# Fitting a minibinder to the strand and helix of a GNAT acetyltransferase

The site on this target, a GNAT family acetyltransferase from Bacillota, posed a mixed chemical problem. A strand offered backbone hydrogen bonds, nonpolar side chains lay across it and a neighboring helix, and charged residues stood at the border. A 68-residue minibinder had to meet all three kinds of surface with one fold.

Target sequence: MIEIRYVKAEDKEFWYSLDKHLPEREFVNKISNKRGYILLDNNKPIGLLRYNLFWDNTPFCTMLYIDCNYHRKGYGKKLMEMFLIKGI

Starting binder sequence: NLKFSEPPDVLIKVRALKKDEARTIAAIIRILDEFGFDGVPVEDIPAELRDPPDPDYVTLLFSATRRN

A model of the two together, with the target as the first chain:
């Protein structure tokens, strides 16, 4: 069962296991502005996407990660689709 | 150059395994096309958008314009 939701503070350990260089202030900002997504497979987080608004109004996906054990199963496509539908 | 091109409707930056670079580019372009965007890889990524170097990963940047 695949779920995609906004990132929450409880996702911090998972998030930083993949996205090692995001400043902590920006992680907090992604939670508050709802510009970060978590993809879960049977309640297990396995992927993430985050974006900004470049030049104030251009959606800019700045990171898309899928756990390497889950590659080539269409999960990256699902996150990108969510970004294209809901983020813009 | 700025006077002759429009800004993109969406920008996408991803980190991909170097061995998967070509497949990743094709997949992103295909997804963008399915959603009505003309996506183009950006070959000279501006310095402010580059990630720290990694032995196994490459940073890819795409600009995409929505078709009318």
């Amino acid at each position: 069962m695949i779920e995609i939701r906004y990132v929450k503070a409880e996702d911090k350990e998972f998030w930083y296991s993949l996205d090692k260089h995001l400043p902590e202030r920006e992680f907090v900002n992604k939670i508050s502005n709802k510009r970060g997504y978590i993809l879960l497979d049977n309640n297990k987080p396995i992927g993430l996407l985050r974006y900004n608004l470049f030049w104030d109004n251009t959606p800019f996906c700045t990171m898309l990660y899928i756990d390497c054990n889950y590659h080539r199963k269409g999960y990256g496509k699902k996150l990108m689709e969510m970004f294209l539908i809901k983020g813009i | 150059n700025l006077k002759f091109s429009e800004p993109p409707d969406v920008l996408i930056k991803v980190r991909a395994l170097k061995k998967d670079e070509a497949r990743t580019i094709a997949a992103i372009i295909r997804i963008l096309d399915e959603f009505g965007f003309d996506g183009v890889p950006v070959e000279d990524i501006p310095a402010e958008l580059r990630d720290p170097p990694d032995p196994d990963y490459v940073t890819l940047l795409f600009s995409a314009t929505r078709r009318n």

Structures and binding changes alike were computed rather than measured, reflecting a model's assessment of each variant's interface. Each variant was compared with the parent sequence, the best design up to that point.

At the start, the binder's first strand paired with the backbone of target Pro59 and Cys61. The binder's helix lay against the target helix that carries Lys77, Met80 and Leu84.

## The charged border and the paired strand

In our computational screen, E34D was predicted to strengthen binding. Glu34, on the binder's helix, had formed a salt bridge with target Lys77 but also sat near the like charge of target Glu81. The shorter Asp34 made no lasting contact, while binder Lys19 came near target Arg72. Relief from the repulsion with Glu81 may have outweighed the lost bridge. The swap was carried forward.

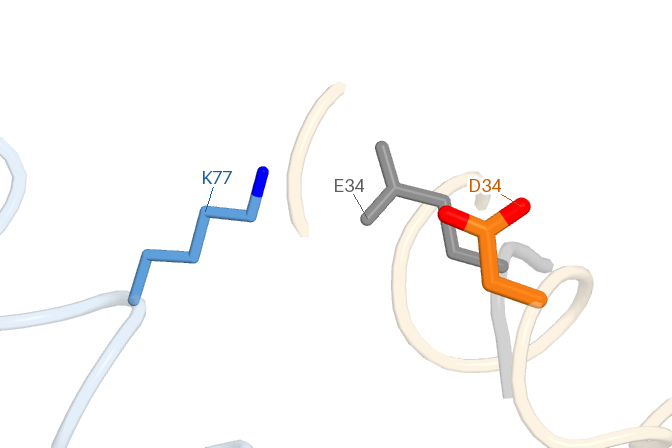
E34D near target Lys77, with the old side chain gray, the new one orange and the target residue blue. Each close-up shows one of several predicted models, with close polar atoms joined by dashes; the text goes by what most predictions agree on, which may be fewer bonds.

Predicted affinity for the target after I12V was reduced. Ile12, on the binder's first strand, had rested against target Cys61 and Met80, spanning strand and helix. The valine variant could not be placed reliably, perhaps because a side chain one carbon smaller underfilled that space. Ile12 stayed.

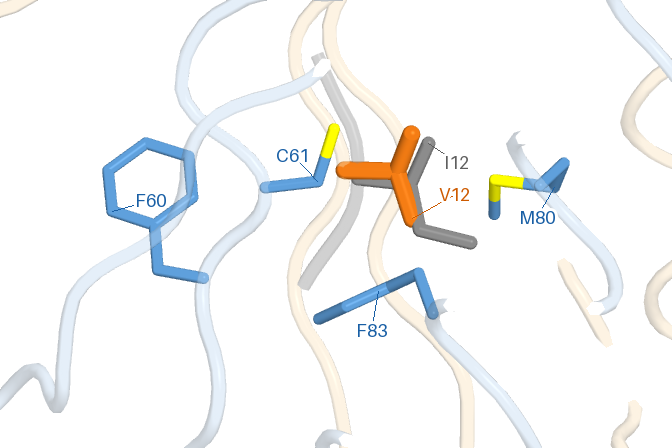
I12V with target Phe60, Cys61, Met80 and Phe83.

Following R23E, the binder was expected to hold the target about as tightly as the parent sequence did. Arg23, on the binder's helix, had placed a positive charge near target Arg72, and Glu23 turned that pairing into a salt bridge. Such bridges often gain little where water competes for the charges, which may have applied here. The swap was not kept.

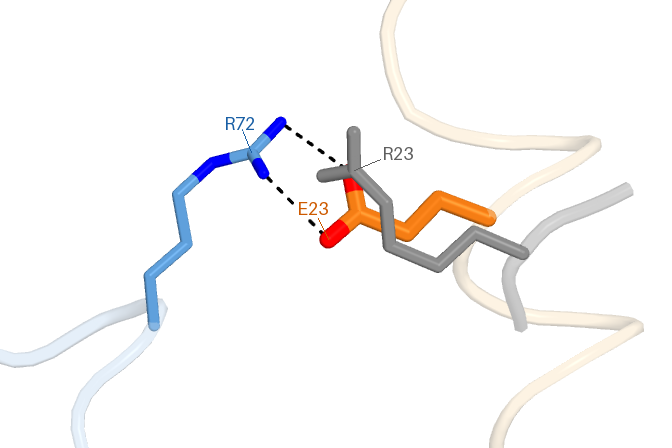
R23E beside target Arg72.

## The binder's periphery, first strand and adjoining loop

Model output for N1S with D33S indicated improved binding. Binder position 1 lay at the chain's beginning and position 33 in the helix, and neither held a contact with the target before or after. The contacts therefore did not explain the gain, nor could either swap be credited alone. Both entered the parent sequence.

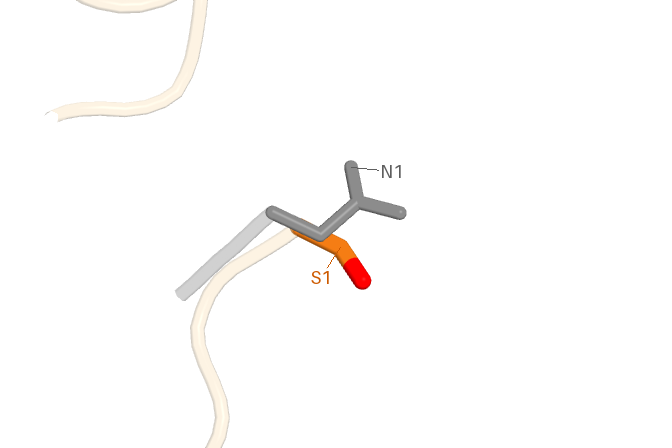
N1S, with no target residue near enough to draw.

Following K13Q and D20Q, the modelled complex showed greatly impaired binding. Binder Lys13 had lain against target Phe60 and Thr62 while its backbone paired with Cys61, and Asp20, in the binder's loop, had formed a salt bridge with target Arg72. No dependable arrangement emerged for the variant. Neutral glutamine cannot preserve that bridge, but the strand swap may also have contributed. Both were dropped.

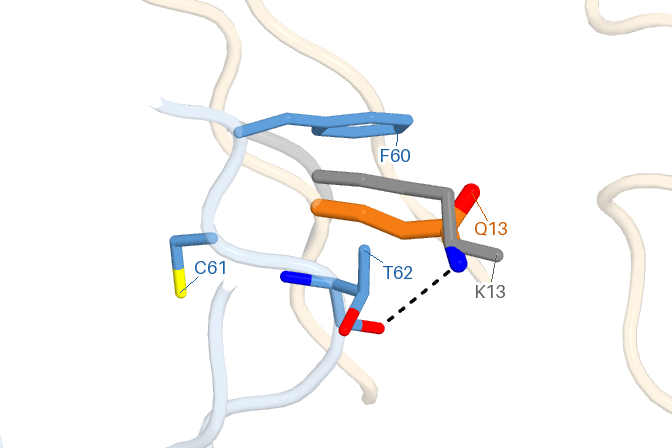
K13Q with target Phe60, Cys61 and Thr62.

Predicted binding after K13N and K19W was worse than that of the parent sequence. Binder Asn13 retained lysine's contacts and added hydrogen bonds to the backbones of target Thr62 and Leu64. In the loop, Trp19 removed a positive charge near target Arg72 but found no steady partner.

Elsewhere, binder Arg23 settled against target Arg72 and binder Asp34 bridged to target Lys77, while binder Phe4 and Phe37 lost their respective contacts with target Trp55 and Ile88. Those nonpolar losses may have outweighed the gains, though the two swaps were not separated. Neither was kept.

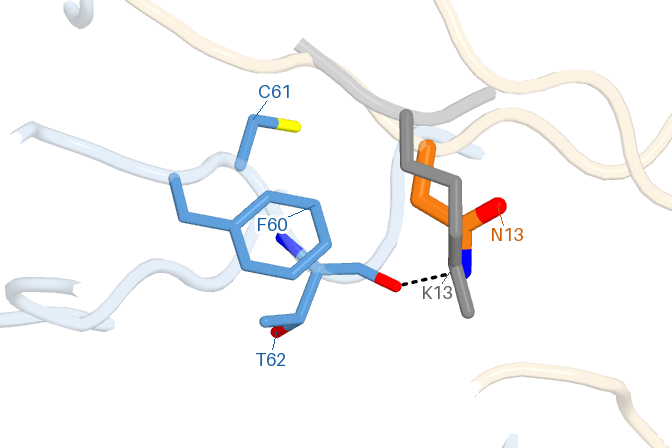
K13N with target Phe60, Cys61 and Thr62.

## The nonpolar surfaces around target Leu84 and Phe60

In the screen, L17S with L32I was predicted to weaken binding. Binder Leu17, on the first strand, had only grazed target His71, whereas Leu32, on the helix, had leaned on target Leu84. Neither replacement held a contact, although binder Val10 gained one with target Ile88. Isoleucine branches closer to the backbone than leucine and may have reached Leu84 poorly, but a cost from Ser17 could not be excluded. Both leucines stayed.

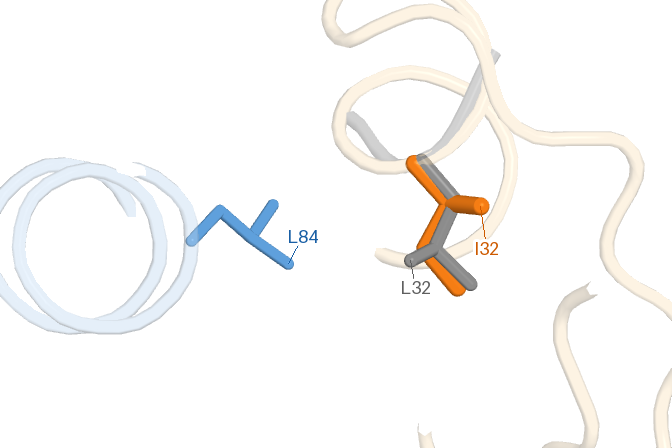
L32I beside target Leu84.

Computed affinity after L11A was sharply reduced. Binder Leu11 had nestled among target Phe54, Thr58 and Phe60 while its backbone bonded to Pro59 and Cys61. With alanine, the model found no convincing placement. A methyl group probably gave too little packing to support the strand pairing, and the swap was discarded.

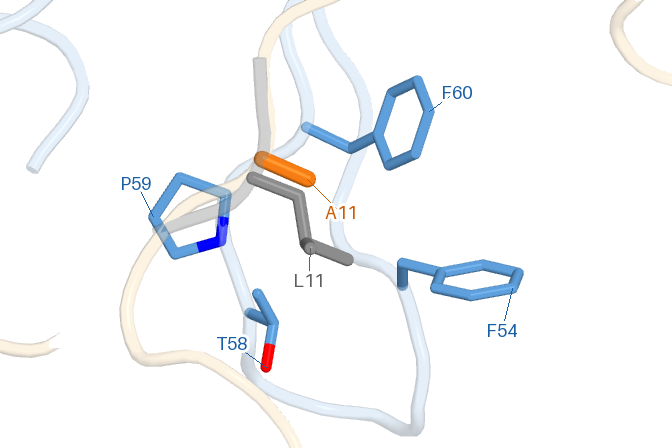
L11A with target Phe54, Thr58, Pro59 and Phe60.

Following L32W, the binder was expected to bind far less tightly. Its Leu32 had met target Leu84 between the two helices, and the tryptophan variant had no well-defined bound position. The large, rigid indole likely did not fit that space despite being hydrophobic. The parent sequence stood.

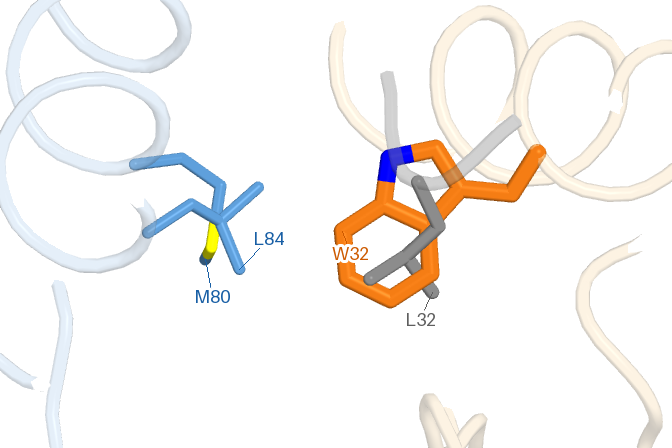
L32W laid onto the parent's pose, with target Met80 and Leu84.

Model output for L11F pointed to severely impaired binding. The fit of binder Leu11 against target Phe54, Thr58 and Phe60 gave way to an uncertain complex, even though aromatic neighbors might seem to suit another ring. Together with the alanine result, this suggested a space matched to leucine's size and shape. Leu11 was retained.

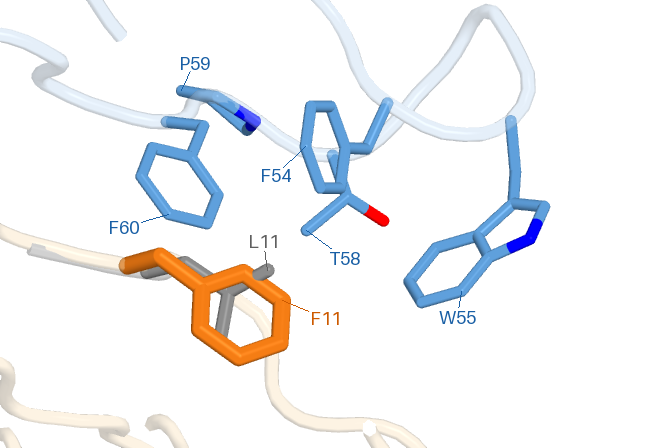
L11F with target Phe54, Trp55, Thr58, Pro59 and Phe60.

Following F4Y and L32Y, the complex showed much poorer predicted binding. Phe4, in the binder's opening loop, had touched target Trp55, and binder Leu32 had touched target Leu84. Neither tyrosine's contacts could be established. Crowding at position 32 would agree with the tryptophan result, but the added hydroxyl at position 4 was never tested alone. Both swaps were set aside.

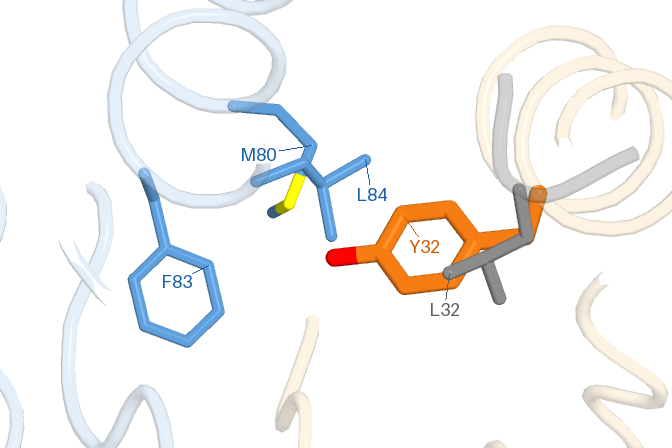
L32Y laid onto the parent's pose, with target Met80, Phe83 and Leu84.

## Target Leu64, Met80 and the helix face

Modelled binding after V14L was better than that of the parent sequence. Position 14, on the binder's first strand, contacted target Leu64 with either side chain. Along that strand, Val10, Arg15 and Leu17 gained contacts relative to the parent with target Ile88, Met63 and His71 respectively, while binder Phe4 left target Trp55. Leucine's extra reach may have seated the whole strand more snugly. The swap was carried forward.

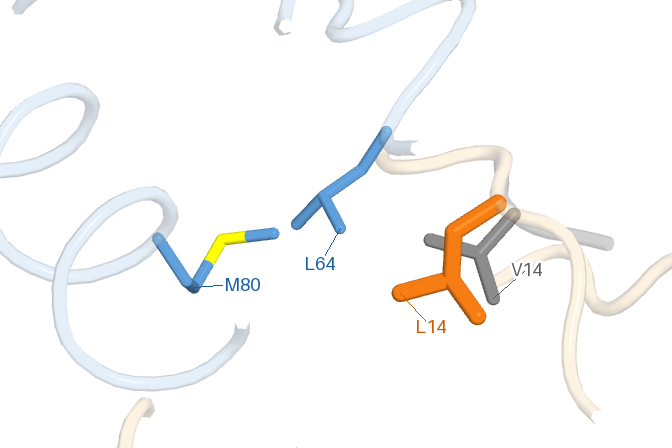
V14L with target Leu64 and Met80.

In our screen, I12Q was predicted to weaken binding greatly. Binder Ile12 had filled the space by target Cys61 and Met80, and the variant yielded no trustworthy complex. Burying a polar amide among those side chains was probably costly. The swap was rejected.

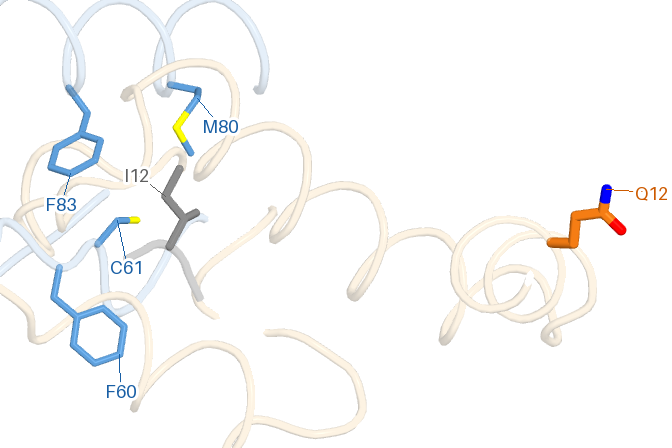
I12Q laid onto the parent's pose, with target Phe60, Cys61, Met80 and Phe83.

Predicted affinity after F35H fell steeply. Phe35, on the binder's helix, had covered target Glu81, Leu84 and Ile85, whereas histidine left the binder's placement unresolved. Its smaller, more polar ring was presumably a poor cover for this largely nonpolar patch. Phe35 stayed.

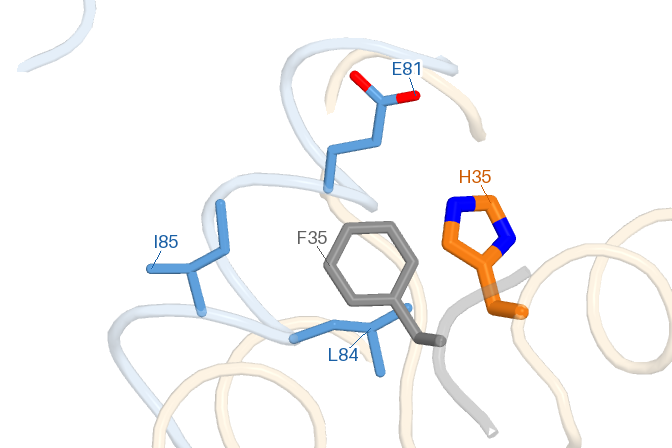
F35H laid onto the parent's pose, with target Glu81, Leu84 and Ile85.

Following I12V and F35H together, the binder was expected to hold the target far less tightly. The pair altered both the residue facing target Cys61 and Met80 and the one facing Glu81, Leu84 and Ile85, and no reliable structure resulted. Each swap had been unfavorable alone, and there was no sign of compensation. Neither was adopted.

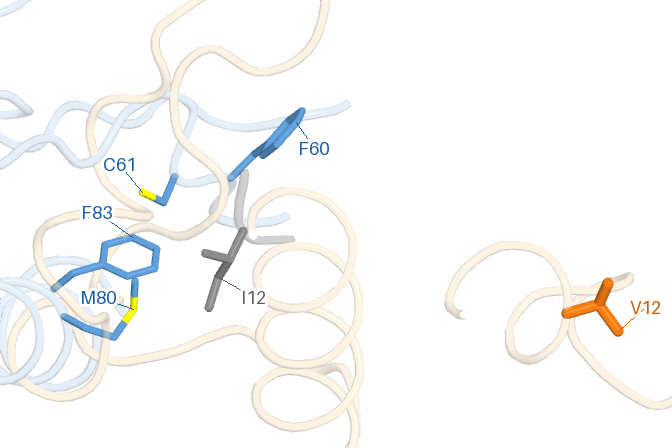
I12V laid onto the parent's pose, with target Phe60, Cys61, Met80 and Phe83.

Model output for I12M with R15L showed heavily impaired binding. On the binder's first strand, Ile12 had contacted target Cys61 and Met80, and Arg15 had lain along target Met63. The new contacts could not be read with confidence. Flexible, unbranched methionine may have failed to reproduce isoleucine's shape, though the share due to Leu15 remained unknown. The parent sequence was retained.

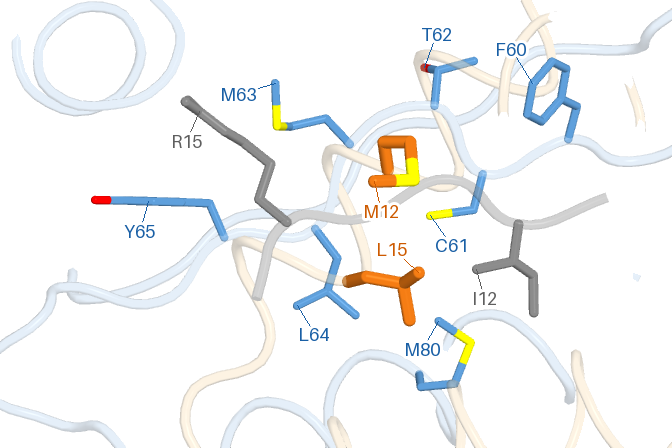
R15L and I12M laid onto the parent's pose, with target Phe60 through Tyr65 and Met80.

## The whole interface

The best design carried N1S, V14L, D33S and E34D. It was predicted to bind far better than the starting design, with moderate confidence in its modelled interface.

Final binder sequence: SLKFSEPPDVLIKLRALKKDEARTIAAIIRILSDFGFDGVPVEDIPAELRDPPDPDYVTLLFSATRRN

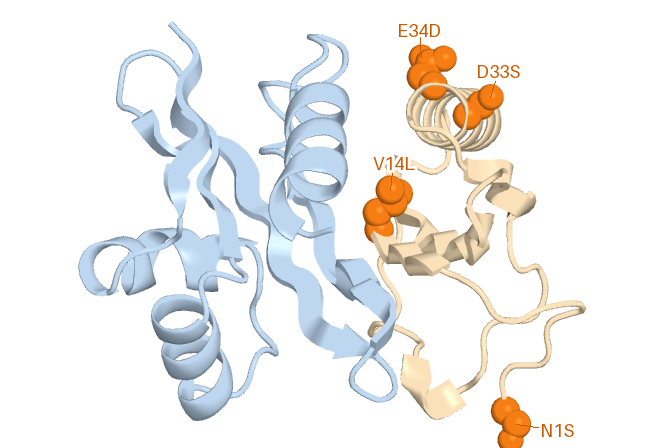
The final complex, with the target pale blue, the binder pale orange and side chains that differ from the start as orange spheres.

Beyond the paired strand, binder Ile28 and Ile31 met target Met80 and Lys77 respectively. Binder Leu49 and Leu61 gathered around target Phe60, and binder Tyr57 lay against target Tyr65 and hydrogen-bonded to it.

For this target, the predictions favored a binder strand paired with target Pro59 and Cys61 and supported by closely fitted nonpolar side chains. On that strand they preferred leucine at 11, isoleucine at 12 and leucine over valine at 14. On the binder's helix they preferred Leu32 and Phe35 against the surface around target Leu84. They also supported keeping binder Lys13 and Asp20 and placing serines at 1 and 33, although that evidence came only from paired swaps.

At the charged border, the predictions favored aspartate over glutamate at binder position 34 and gave no clear reward for a new salt bridge at 23. They argued against alanine or phenylalanine at 11, a smaller or polar residue at 12, a bulky aromatic at 32 and a polar ring such as histidine at 35.